# Shaping a nanobody against AtuR

An arginine on a helix of AtuR, a MerR family transcriptional regulator from Maricaulaceae, meets all three binding loops (CDRs) of the starting nanobody. Structures and binding effects throughout are computed predictions, with no experiments behind them.

Target: MAQTSARTKAGEASETLYGIADLAAHFDISQRTIRFYEDKGLISPKRVGTQRIYTETDRQRLSLILRAKAIGSKLSEIRTFLELFGREGEGRERQLRYVIERTGEKIAELEDKRRQIDETLDELRIIHEGSKERLRKLKG

Starting nanobody: QVQLVESGGGLVQPRGSLRLSCAASGFTISVFEMSWYRQAPGKEREMVSTILYRRGTTNYSDSVKGRFTISRDNAKNTVYLHMNSLKPEDTAVYYCNAFDWFLNPWGQGTQVTVSS

Modelled complex:
């Protein structure tokens, strides 16, 4: 369920500001990653001289980008999701449907990979113990 | 119903300590970006500390680094802000915030006053 907050408005002069290094450290990502998303138009910091200045809104936007990437979203999907963010009514429903679909797909993918990993481990453990037994008998 | 309830504020002397709590209901904090913000009279709300959902990476504003520690207890669905070496400039209403794709709830705030 979405909640609307009217407590903070972007653009206030005393708002918390971040440099690119601060933002990179905040999310434990490289500065190159942040520049990549800027190049793709997903975030748009202000420039003051040679420095990029990010607001709290920019930090939140980057947070959403990283979360979407973690569930396997493509750049075009991330762009669509960000365009729908904060909408109500049908826009909110579209966001929810998108996330349900993407997370369901990612869950199924990861479950399949986990099954494949477990099968491989089971086989390796059998081979490992069997080989140790064969070596013991050969030397014994 | 999604709700955040802060507690633990109060009056404290300089160099004192307080622990703020933020109890969440209606959602699971472990998959949210949980943050503490503060707002002093006549100033903009500013970020104080954030704990990220996956690895629990913590971040702090420069003004509180080394003095404040954010933590969470997923079993109690609660986030804490441990404030040490408090200064008069830490006086503010402290707000808990949770953030994800769909929700951005805020608590009502808890007042922290550091006497001067």
């Amino acid at each position: 369920m979405a909640q609307t907050s009217a407590r903070t408005k972007a653009g206030e002069a005393s708002e918390t500001l971040y440099g690119i290094a601060d933002l990179a450290a905040h999310f434990d990502i490289s500065q190159r990653t942040i520049r990549f998303y800027e190049d793709k138009g997903l975030i748009s910091p202000k420039r003051v001289g040679t420095q990029r200045i990010y607001t709290e809104t920019d930090r939140q936007r980057l947070s959403l980008i990283l979360r979407a990437k973690a569930i396997g979203s493509k750049l075009s999907e991330i762009r669509t999701f960000l365009e729908l963010f904060g909408r109500e009514g049908e826009g909110r429903e579209r966001q929810l449907r998108y996330v349900i679909e993407r997370t369901g797909e990612k869950i199924a993918e990861l479950e399949d990979k986990r099954r494949q990993i477990d099968e491989t481990l089971d086989e390796l453990r059998i081979i490992h113990e069997g080989s140790k037994e064969r070596l013991r008998k050969l030397k014994g | 119903q999604v709700q955040l309830v802060e507690s633990g504020g109060g009056l404290v002397q300089p160099r004192g300590s307080l622990r703020l709590s933020c109890a969440a209901s209606g959602f699971t904090i472990s998959v949210f970006e949980m943050s503490w913000y503060r707002q002093a009279p006549g100033k903009e709300r500013e970020m104080v500390s954030t704990i990220l959902y996956r690895r629990g990476t913590t971040n702090y504003s420069d003004s509180v680094k080394g003095r404040f520690t954010i933590s969470r207890d997923n079993a109690k669905n609660t986030v804490y802000l441990h404030m040490n070496s408090l200064k008069p400039e830490d006086t503010a209403v402290y707000y808990c915030n949770a953030f994800d794709w769909f929700l951005n709830p805020w608590g009502q705030g808890t007042q922290v006053t550091v006497s001067s």

Numbering is sequential along each chain, rather than by an antibody scheme, and all mutations are in the nanobody.

The arginine is AtuR Arg67. Beside it, the nanobody's Phe99, Trp101 and Phe102 in CDR3 cover a largely hydrophobic patch. CDR2 meets the target's His26 and Phe27, while Glu33 in CDR1 forms a salt bridge with the target's Arg59. Each round mutates the current lead, initially this starting design.

## Round 1

Together, p.Ser35Thr and p.Phe102Tyr are predicted to be beneficial and become part of the current lead. Position 35 in CDR1, previously without steady contact, now grazes AtuR Arg59. Phe102 lay against the target's Arg92, Gln95, Leu96 and Val99; tyrosine keeps the Leu96 contact and makes a backbone hydrogen bond with Arg92. The nanobody's Asp100 also gains a salt bridge to AtuR Arg67. Neither mutation can be credited alone.

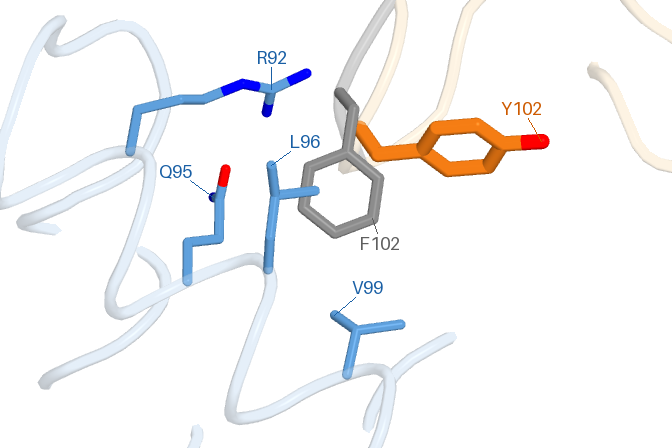
Close-up of p.Phe102Tyr with AtuR Arg92, Gln95, Leu96 and Val99, showing the old side chain in gray, the new in orange and target residues in blue. Only one of the repeated predictions is pictured each time, with dashes for its possible hydrogen bonds; a bond that most other predictions lack is treated as absent in the text.

## Round 2

The combination p.Tyr53Glu, p.Arg55Thr and p.Asn97Phe ranks far worse and is discarded. No reliable binding geometry emerges. Tyr53 in CDR2 had rested against AtuR Arg67, whereas Arg55 and Asn97 only brushed the target's Asp28 and Gln60, respectively. Losing an aromatic face against arginine may contribute, even though glutamate offers a complementary charge.

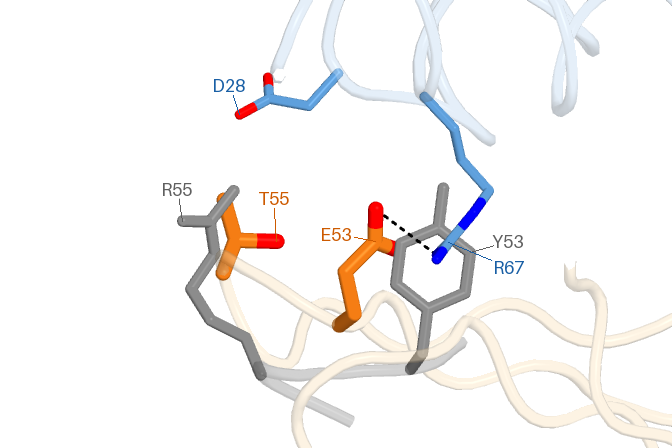
Mutations p.Tyr53Glu and p.Arg55Thr with AtuR Asp28 and Arg67.

## Round 3

The pair p.Phe99Leu and p.Trp101Phe is predicted to be neutral, so the current lead stands. Leucine reaches the same AtuR residues as Phe99: Gln60, Leu64 and Phe85. Phe101 keeps tryptophan's contacts with the target's Arg67, Ile71, Phe81 and Val99, trades Leu64 and Tyr98 for Ala68, and adds a backbone hydrogen bond with Gln95. Smaller hydrophobic side chains apparently suffice here.

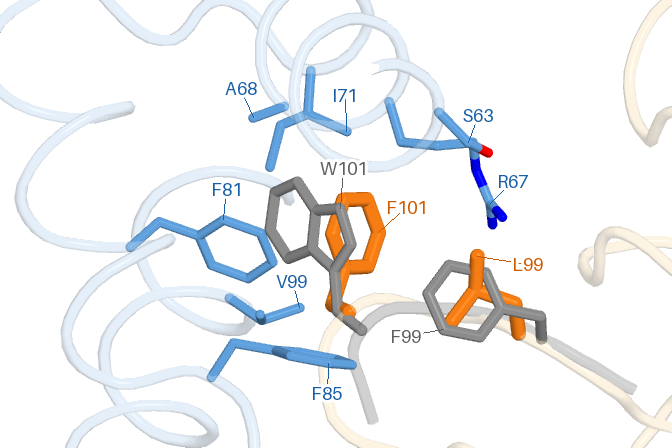
Mutations p.Trp101Phe and p.Phe99Leu with AtuR residues including Arg67, Ile71, Phe81 and Phe85.

## Round 4

With p.Tyr53Gln, p.Asn59Ser and p.Leu103Tyr, the modelled interface deteriorates sharply, and none is kept. Gln53 only skims AtuR Arg67, where the tyrosine ring lay against it. Ser59 in CDR2 still hydrogen-bonds to the target's His26 but loses asparagine's bond to its backbone. Position 103 in CDR3 loses its faint contact with AtuR Arg92, and framework contacts with the target's Glu15 and Tyr18 disappear. The damage may be cumulative.

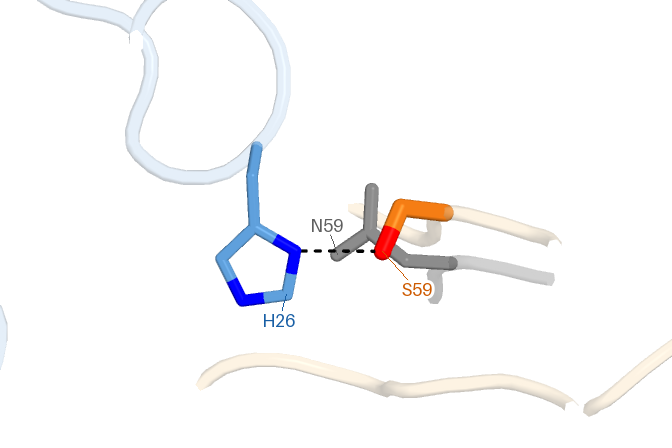
Mutation p.Asn59Ser beside AtuR His26.

## Round 5

Combining p.Phe99Leu, p.Asp100Gly and p.Trp101Phe has a positive predicted effect, and this variant becomes the current lead. Leu99 preserves its predecessor's packing, while Phe101 sits among AtuR Leu64, Arg67, Ala68, Phe81 and Val99. Gly100 gives up the salt bridge to the target's Arg67 and makes only light contacts.

Because the other two mutations were neutral together in round 3, glycine makes the difference in this background. It may let CDR3 settle more comfortably, or spare a charged group from partial burial. A salt bridge is not automatically an asset.

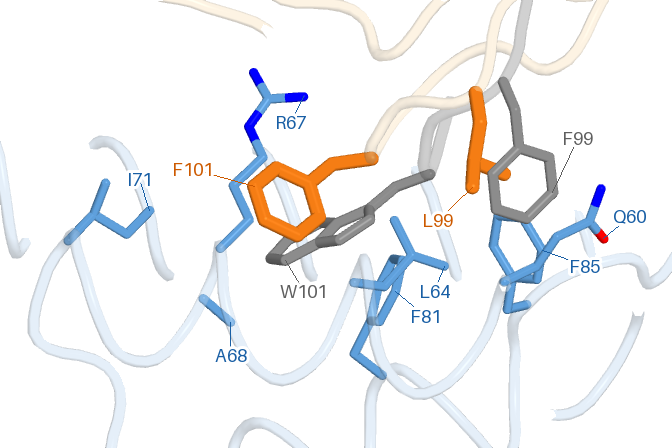
Mutations p.Trp101Phe and p.Phe99Leu with AtuR residues including Leu64, Arg67, Phe81 and Phe85.

## Round 6

Introducing p.Asn59Asp and p.Leu103Ile is predicted to be deleterious; the current lead is retained. Asp59 still hydrogen-bonds to AtuR His26, but the bond to that residue's backbone is gone. Unlike asparagine's amide, a carboxylate cannot donate a hydrogen bond, which may explain the loss. Ile103, like leucine, hardly reaches the target's Arg92.

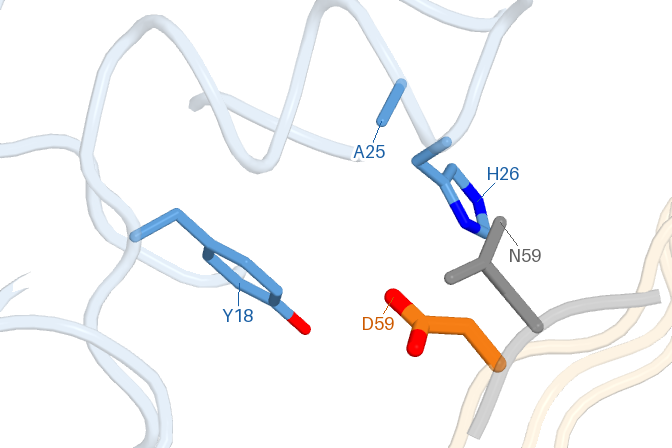
Mutation p.Asn59Asp with AtuR Tyr18, Ala25 and His26.

## Round 7

A variant carrying p.Leu52Phe and p.Phe101Trp ranks worse and is set aside. Phe52 in CDR2 adds AtuR His26 to the existing Phe27 contact. Trp101 exchanges the target's Leu64 for Ile71, and framework Tyr37 loses touch with AtuR Ser14. Larger rings bring no net benefit here, although the contacts do not reveal which mutation is responsible.

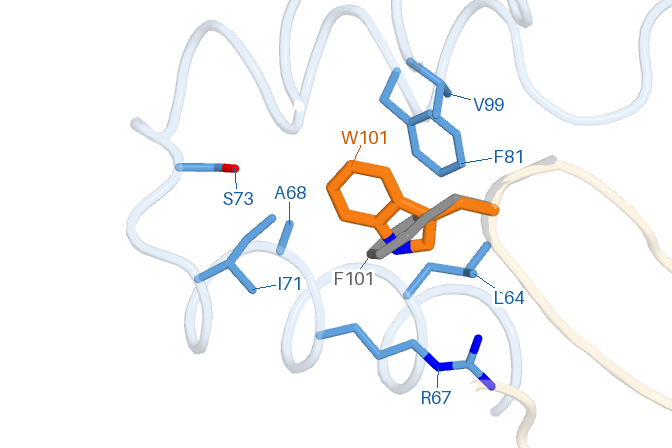
Mutation p.Phe101Trp with AtuR residues including Leu64, Arg67, Ile71 and Phe81.

## Round 8

For p.Leu99Phe with p.Tyr102Phe, the predicted effect is negative, and both are dropped. Phe99 covers the same target residues as leucine and adds a backbone hydrogen bond with AtuR Arg67. Phe102 keeps the backbone bond with the target's Arg92. The cost may lie in the framework, where Tyr37 and Arg45 lose contact with AtuR Ser14 and Glu46 approaches the like-charged AtuR Glu15.

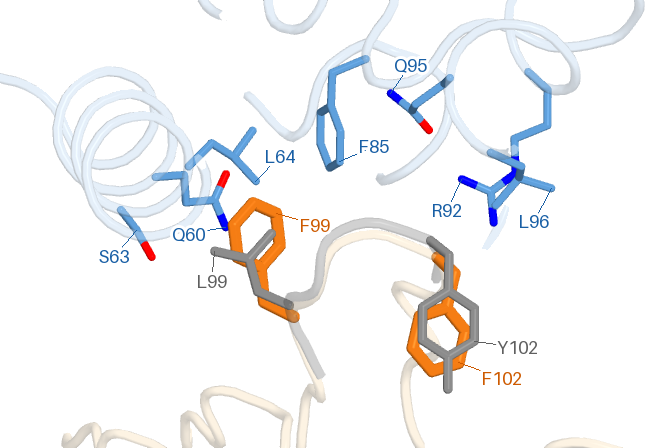
Mutations p.Leu99Phe and p.Tyr102Phe with AtuR residues including Leu64, Phe85, Arg92 and Leu96.

## Round 9

The modelled interface deteriorates with p.Thr50Gln and p.Phe101Tyr, leaving the current lead in place. Thr50 in CDR2 only brushed AtuR His26 and Arg59; the longer glutamine hydrogen-bonds to the target's Glu56 and Arg59. Tyr101 bonds to the AtuR Arg67 backbone and gains Ile71, but loses Leu64, Ala68 and Phe81. The nanobody's Asn59 also loses its bond to the target's His26 backbone. The new polar contacts seem not to repay these losses.

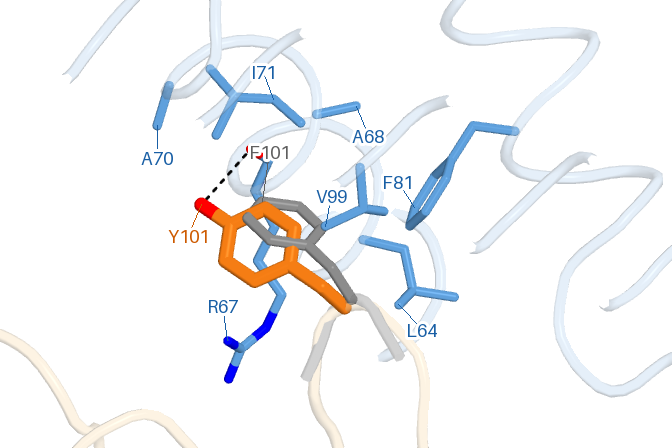
Mutation p.Phe101Tyr with AtuR residues including Leu64, Arg67, Ala68 and Phe81.

## Round 10

Pairing p.Val31Thr with p.Leu99Phe ranks worse, so neither is adopted. Thr31 in CDR1 keeps valine's backbone hydrogen bond with AtuR Arg67, and Phe99 has the same packing partners as leucine. These contacts do not explain the decline. Together with round 8, it hints that leucine suits position 99 better once Gly100 and Phe101 are present.

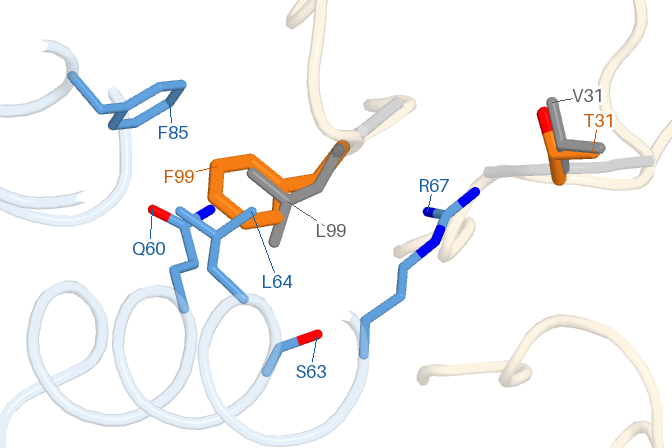
Mutations p.Leu99Phe and p.Val31Thr with AtuR residues including Leu64, Arg67 and Phe85.

## Round 11

Together, p.Glu33Gly, p.Leu52Ile and p.Leu99Asn are predicted to be strongly deleterious and are rejected. The nanobody cannot be placed with confidence. Glycine removes the carboxylate that paired with AtuR Arg59 and hydrogen-bonded to Ser63. Asn99 offers a polar amide to the target's hydrophobic Leu64 and Phe85, and Ile52 reshapes the side chain that met AtuR Phe27. The first two changes seem the likelier causes.

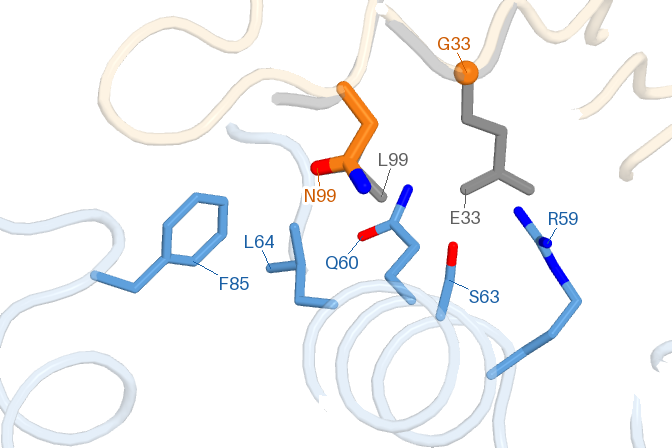
Mutations p.Leu99Asn and p.Glu33Gly, overlaid on the earlier design's pose, with AtuR residues including Arg59, Ser63, Leu64 and Phe85.

## Round 12

The predicted effect of p.Tyr102Gln and p.Leu103Ile is neutral, and the current lead stays. Gln102 preserves the backbone hydrogen bond with AtuR Arg92, suggesting that a ring is dispensable here. Position 103 remains at the fringe of the interface. Tolerance of Ile103 points toward Asp59 as the problem in round 6.

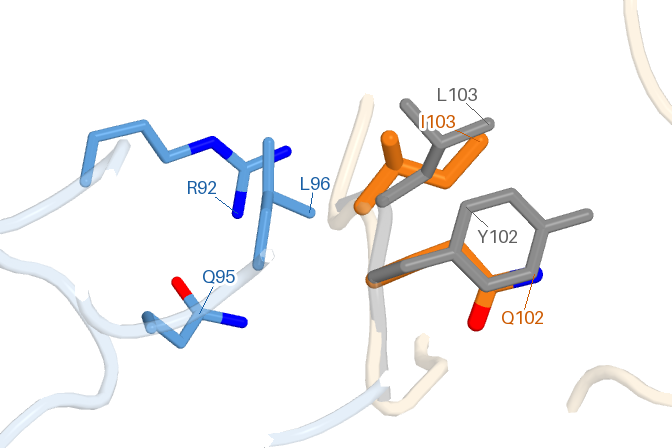
Mutations p.Tyr102Gln and p.Leu103Ile with AtuR Arg92, Gln95 and Leu96.

## Round 13

The set p.Asn59Phe, p.Phe101Met and p.Leu103Arg ranks far worse and is not carried forward. No dependable pose is found, so explanations are tentative. Phe59 has no amide to bond with the AtuR His26 backbone, Met101 replaces a rigid ring with a flexible chain, and Arg103 could bring positive charge near the target's Arg92.

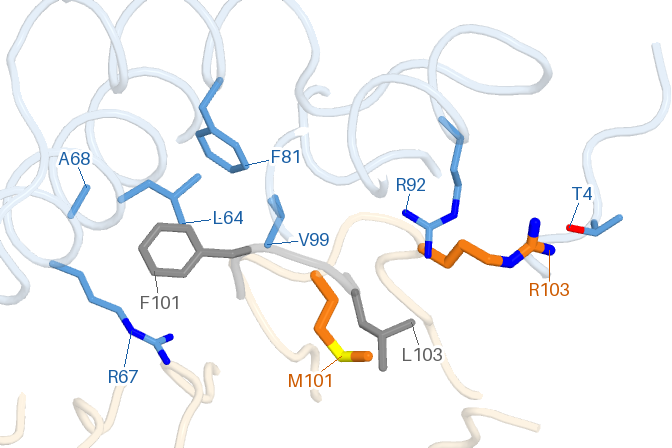
Mutations p.Phe101Met and p.Leu103Arg, overlaid on the earlier design's pose, with AtuR residues including Leu64, Phe81, Arg92 and Val99.

## Round 14

With p.Val31Ile, p.Asn97Val and p.Gly100Glu, the predicted effect is strongly negative, and all are discarded. Ile31 keeps the backbone bond with AtuR Arg67, but Val97 loses a light contact with the target's Gln60. Glu100 grazes AtuR Leu64 and Phe85 without pairing with Arg67. The pose shifts, gaining CDR2 contacts with the target's His26 and Asp28 while losing framework contacts with its Ser14 and Glu15. An acid may fit poorly at position 100, as round 5 suggests.

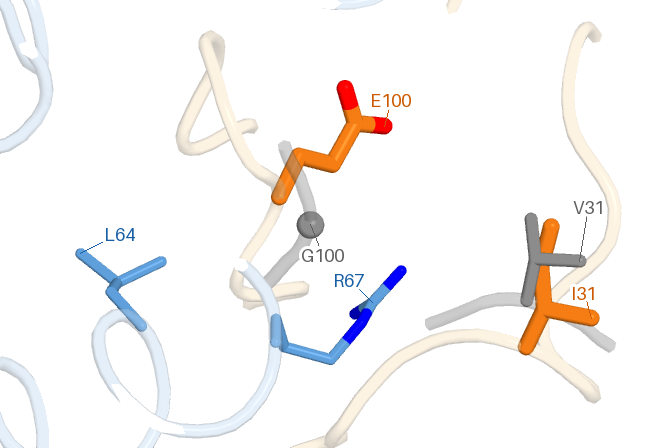
Mutations p.Gly100Glu and p.Val31Ile with AtuR Leu64 and Arg67.

## Round 15

The modelled interface improves with p.Thr50Asn and p.Leu103Ala, and both enter the current lead. Asn50 turns threonine's slight contact with AtuR His26 into a hydrogen bond, whereas the longer glutamine of round 9 reached other partners. Ala103 still only skirts the target's Arg92, and the nanobody's Tyr102 loses its backbone bond to that residue. The new hydrogen bond, the trimmed side chain or both may account for the gain.

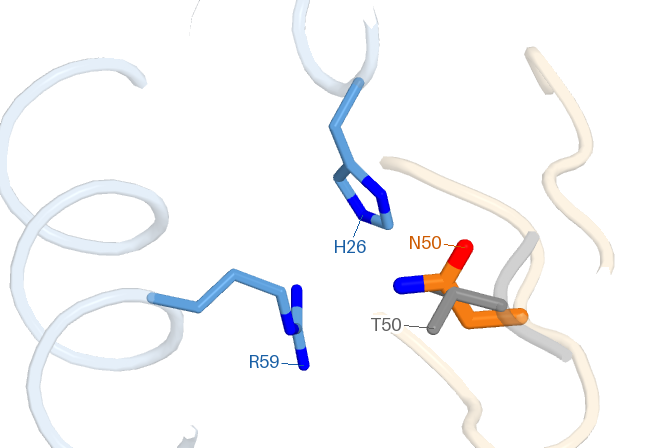
Mutation p.Thr50Asn with AtuR His26 and Arg59.

## Round 16

Applying p.Phe101Arg and p.Ala103Leu is predicted to be severely deleterious, so the current lead is unchanged. The complex has no trustworthy arrangement. Phe101 had nestled among AtuR Leu64, Arg67, Ala68, Ile71, Phe81 and Val99; arginine would put a charge in this mostly nonpolar pocket, beside another positive charge. Since earlier leads accommodated Leu103, Arg101 is the probable cause.

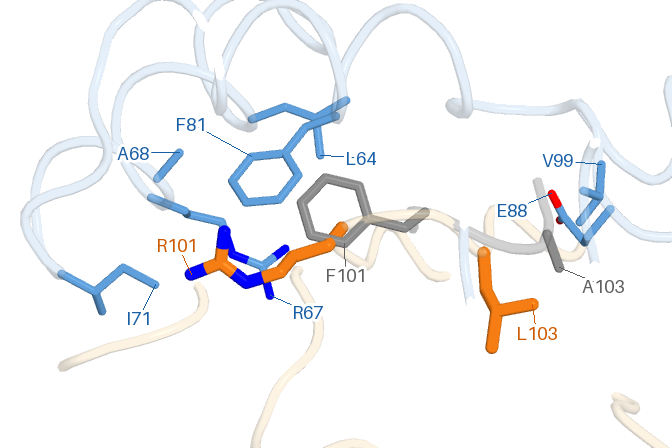
Mutations p.Phe101Arg and p.Ala103Leu with AtuR residues including Leu64, Arg67, Ile71 and Phe81.

## The final design

The best design comes from round 15. It ranks far better than the start and has a confidently predicted interface. It carries p.Ser35Thr, p.Thr50Asn, p.Phe99Leu, p.Asp100Gly, p.Trp101Phe, p.Phe102Tyr and p.Leu103Ala.

Final nanobody: QVQLVESGGGLVQPRGSLRLSCAASGFTISVFEMTWYRQAPGKEREMVSNILYRRGTTNYSDSVKGRFTISRDNAKNTVYLHMNSLKPEDTAVYYCNALGFYANPWGQGTQVTVSS

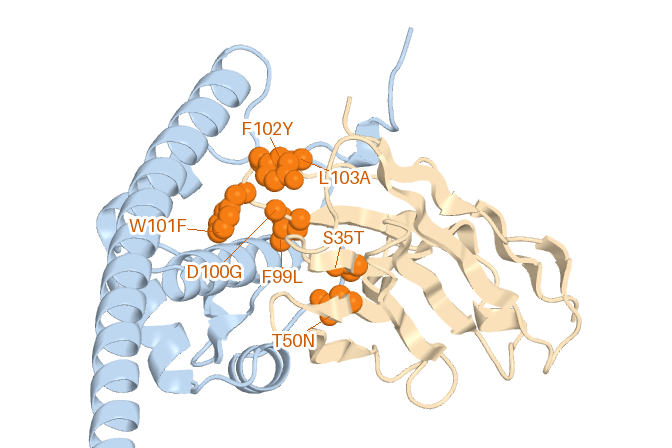
The final complex, with AtuR in pale blue, the nanobody in pale orange and side chains that differ from the start as orange spheres.

## What AtuR wants from a binder

The predictions favor a compact, hydrophobic CDR3: Phe101 in the pocket around the target's Leu64, Ile71, Phe81 and Val99, Leu99 against AtuR Leu64 and Phe85, and glycine between them. Positions 102 and 103 appear more forgiving.

Around this core, they favor asparagines at nanobody positions 50 and 59 to hydrogen-bond with AtuR His26, Glu33 opposite the target's Arg59, Tyr53 against its Arg67, and Leu52 against its Phe27. Framework residues Tyr37, Arg45 and Met47 extend the interface to AtuR Glu56 and the Ser14 to Thr16 loop.

Though mostly inferred from combined mutations, the changes to avoid are charge at positions 100 and 101, a polar residue at 99, and loss of the Glu33 carboxylate, Tyr53 ring or Asn59 amide. Larger rings and extra hydrogen bonds do not by themselves improve predicted binding.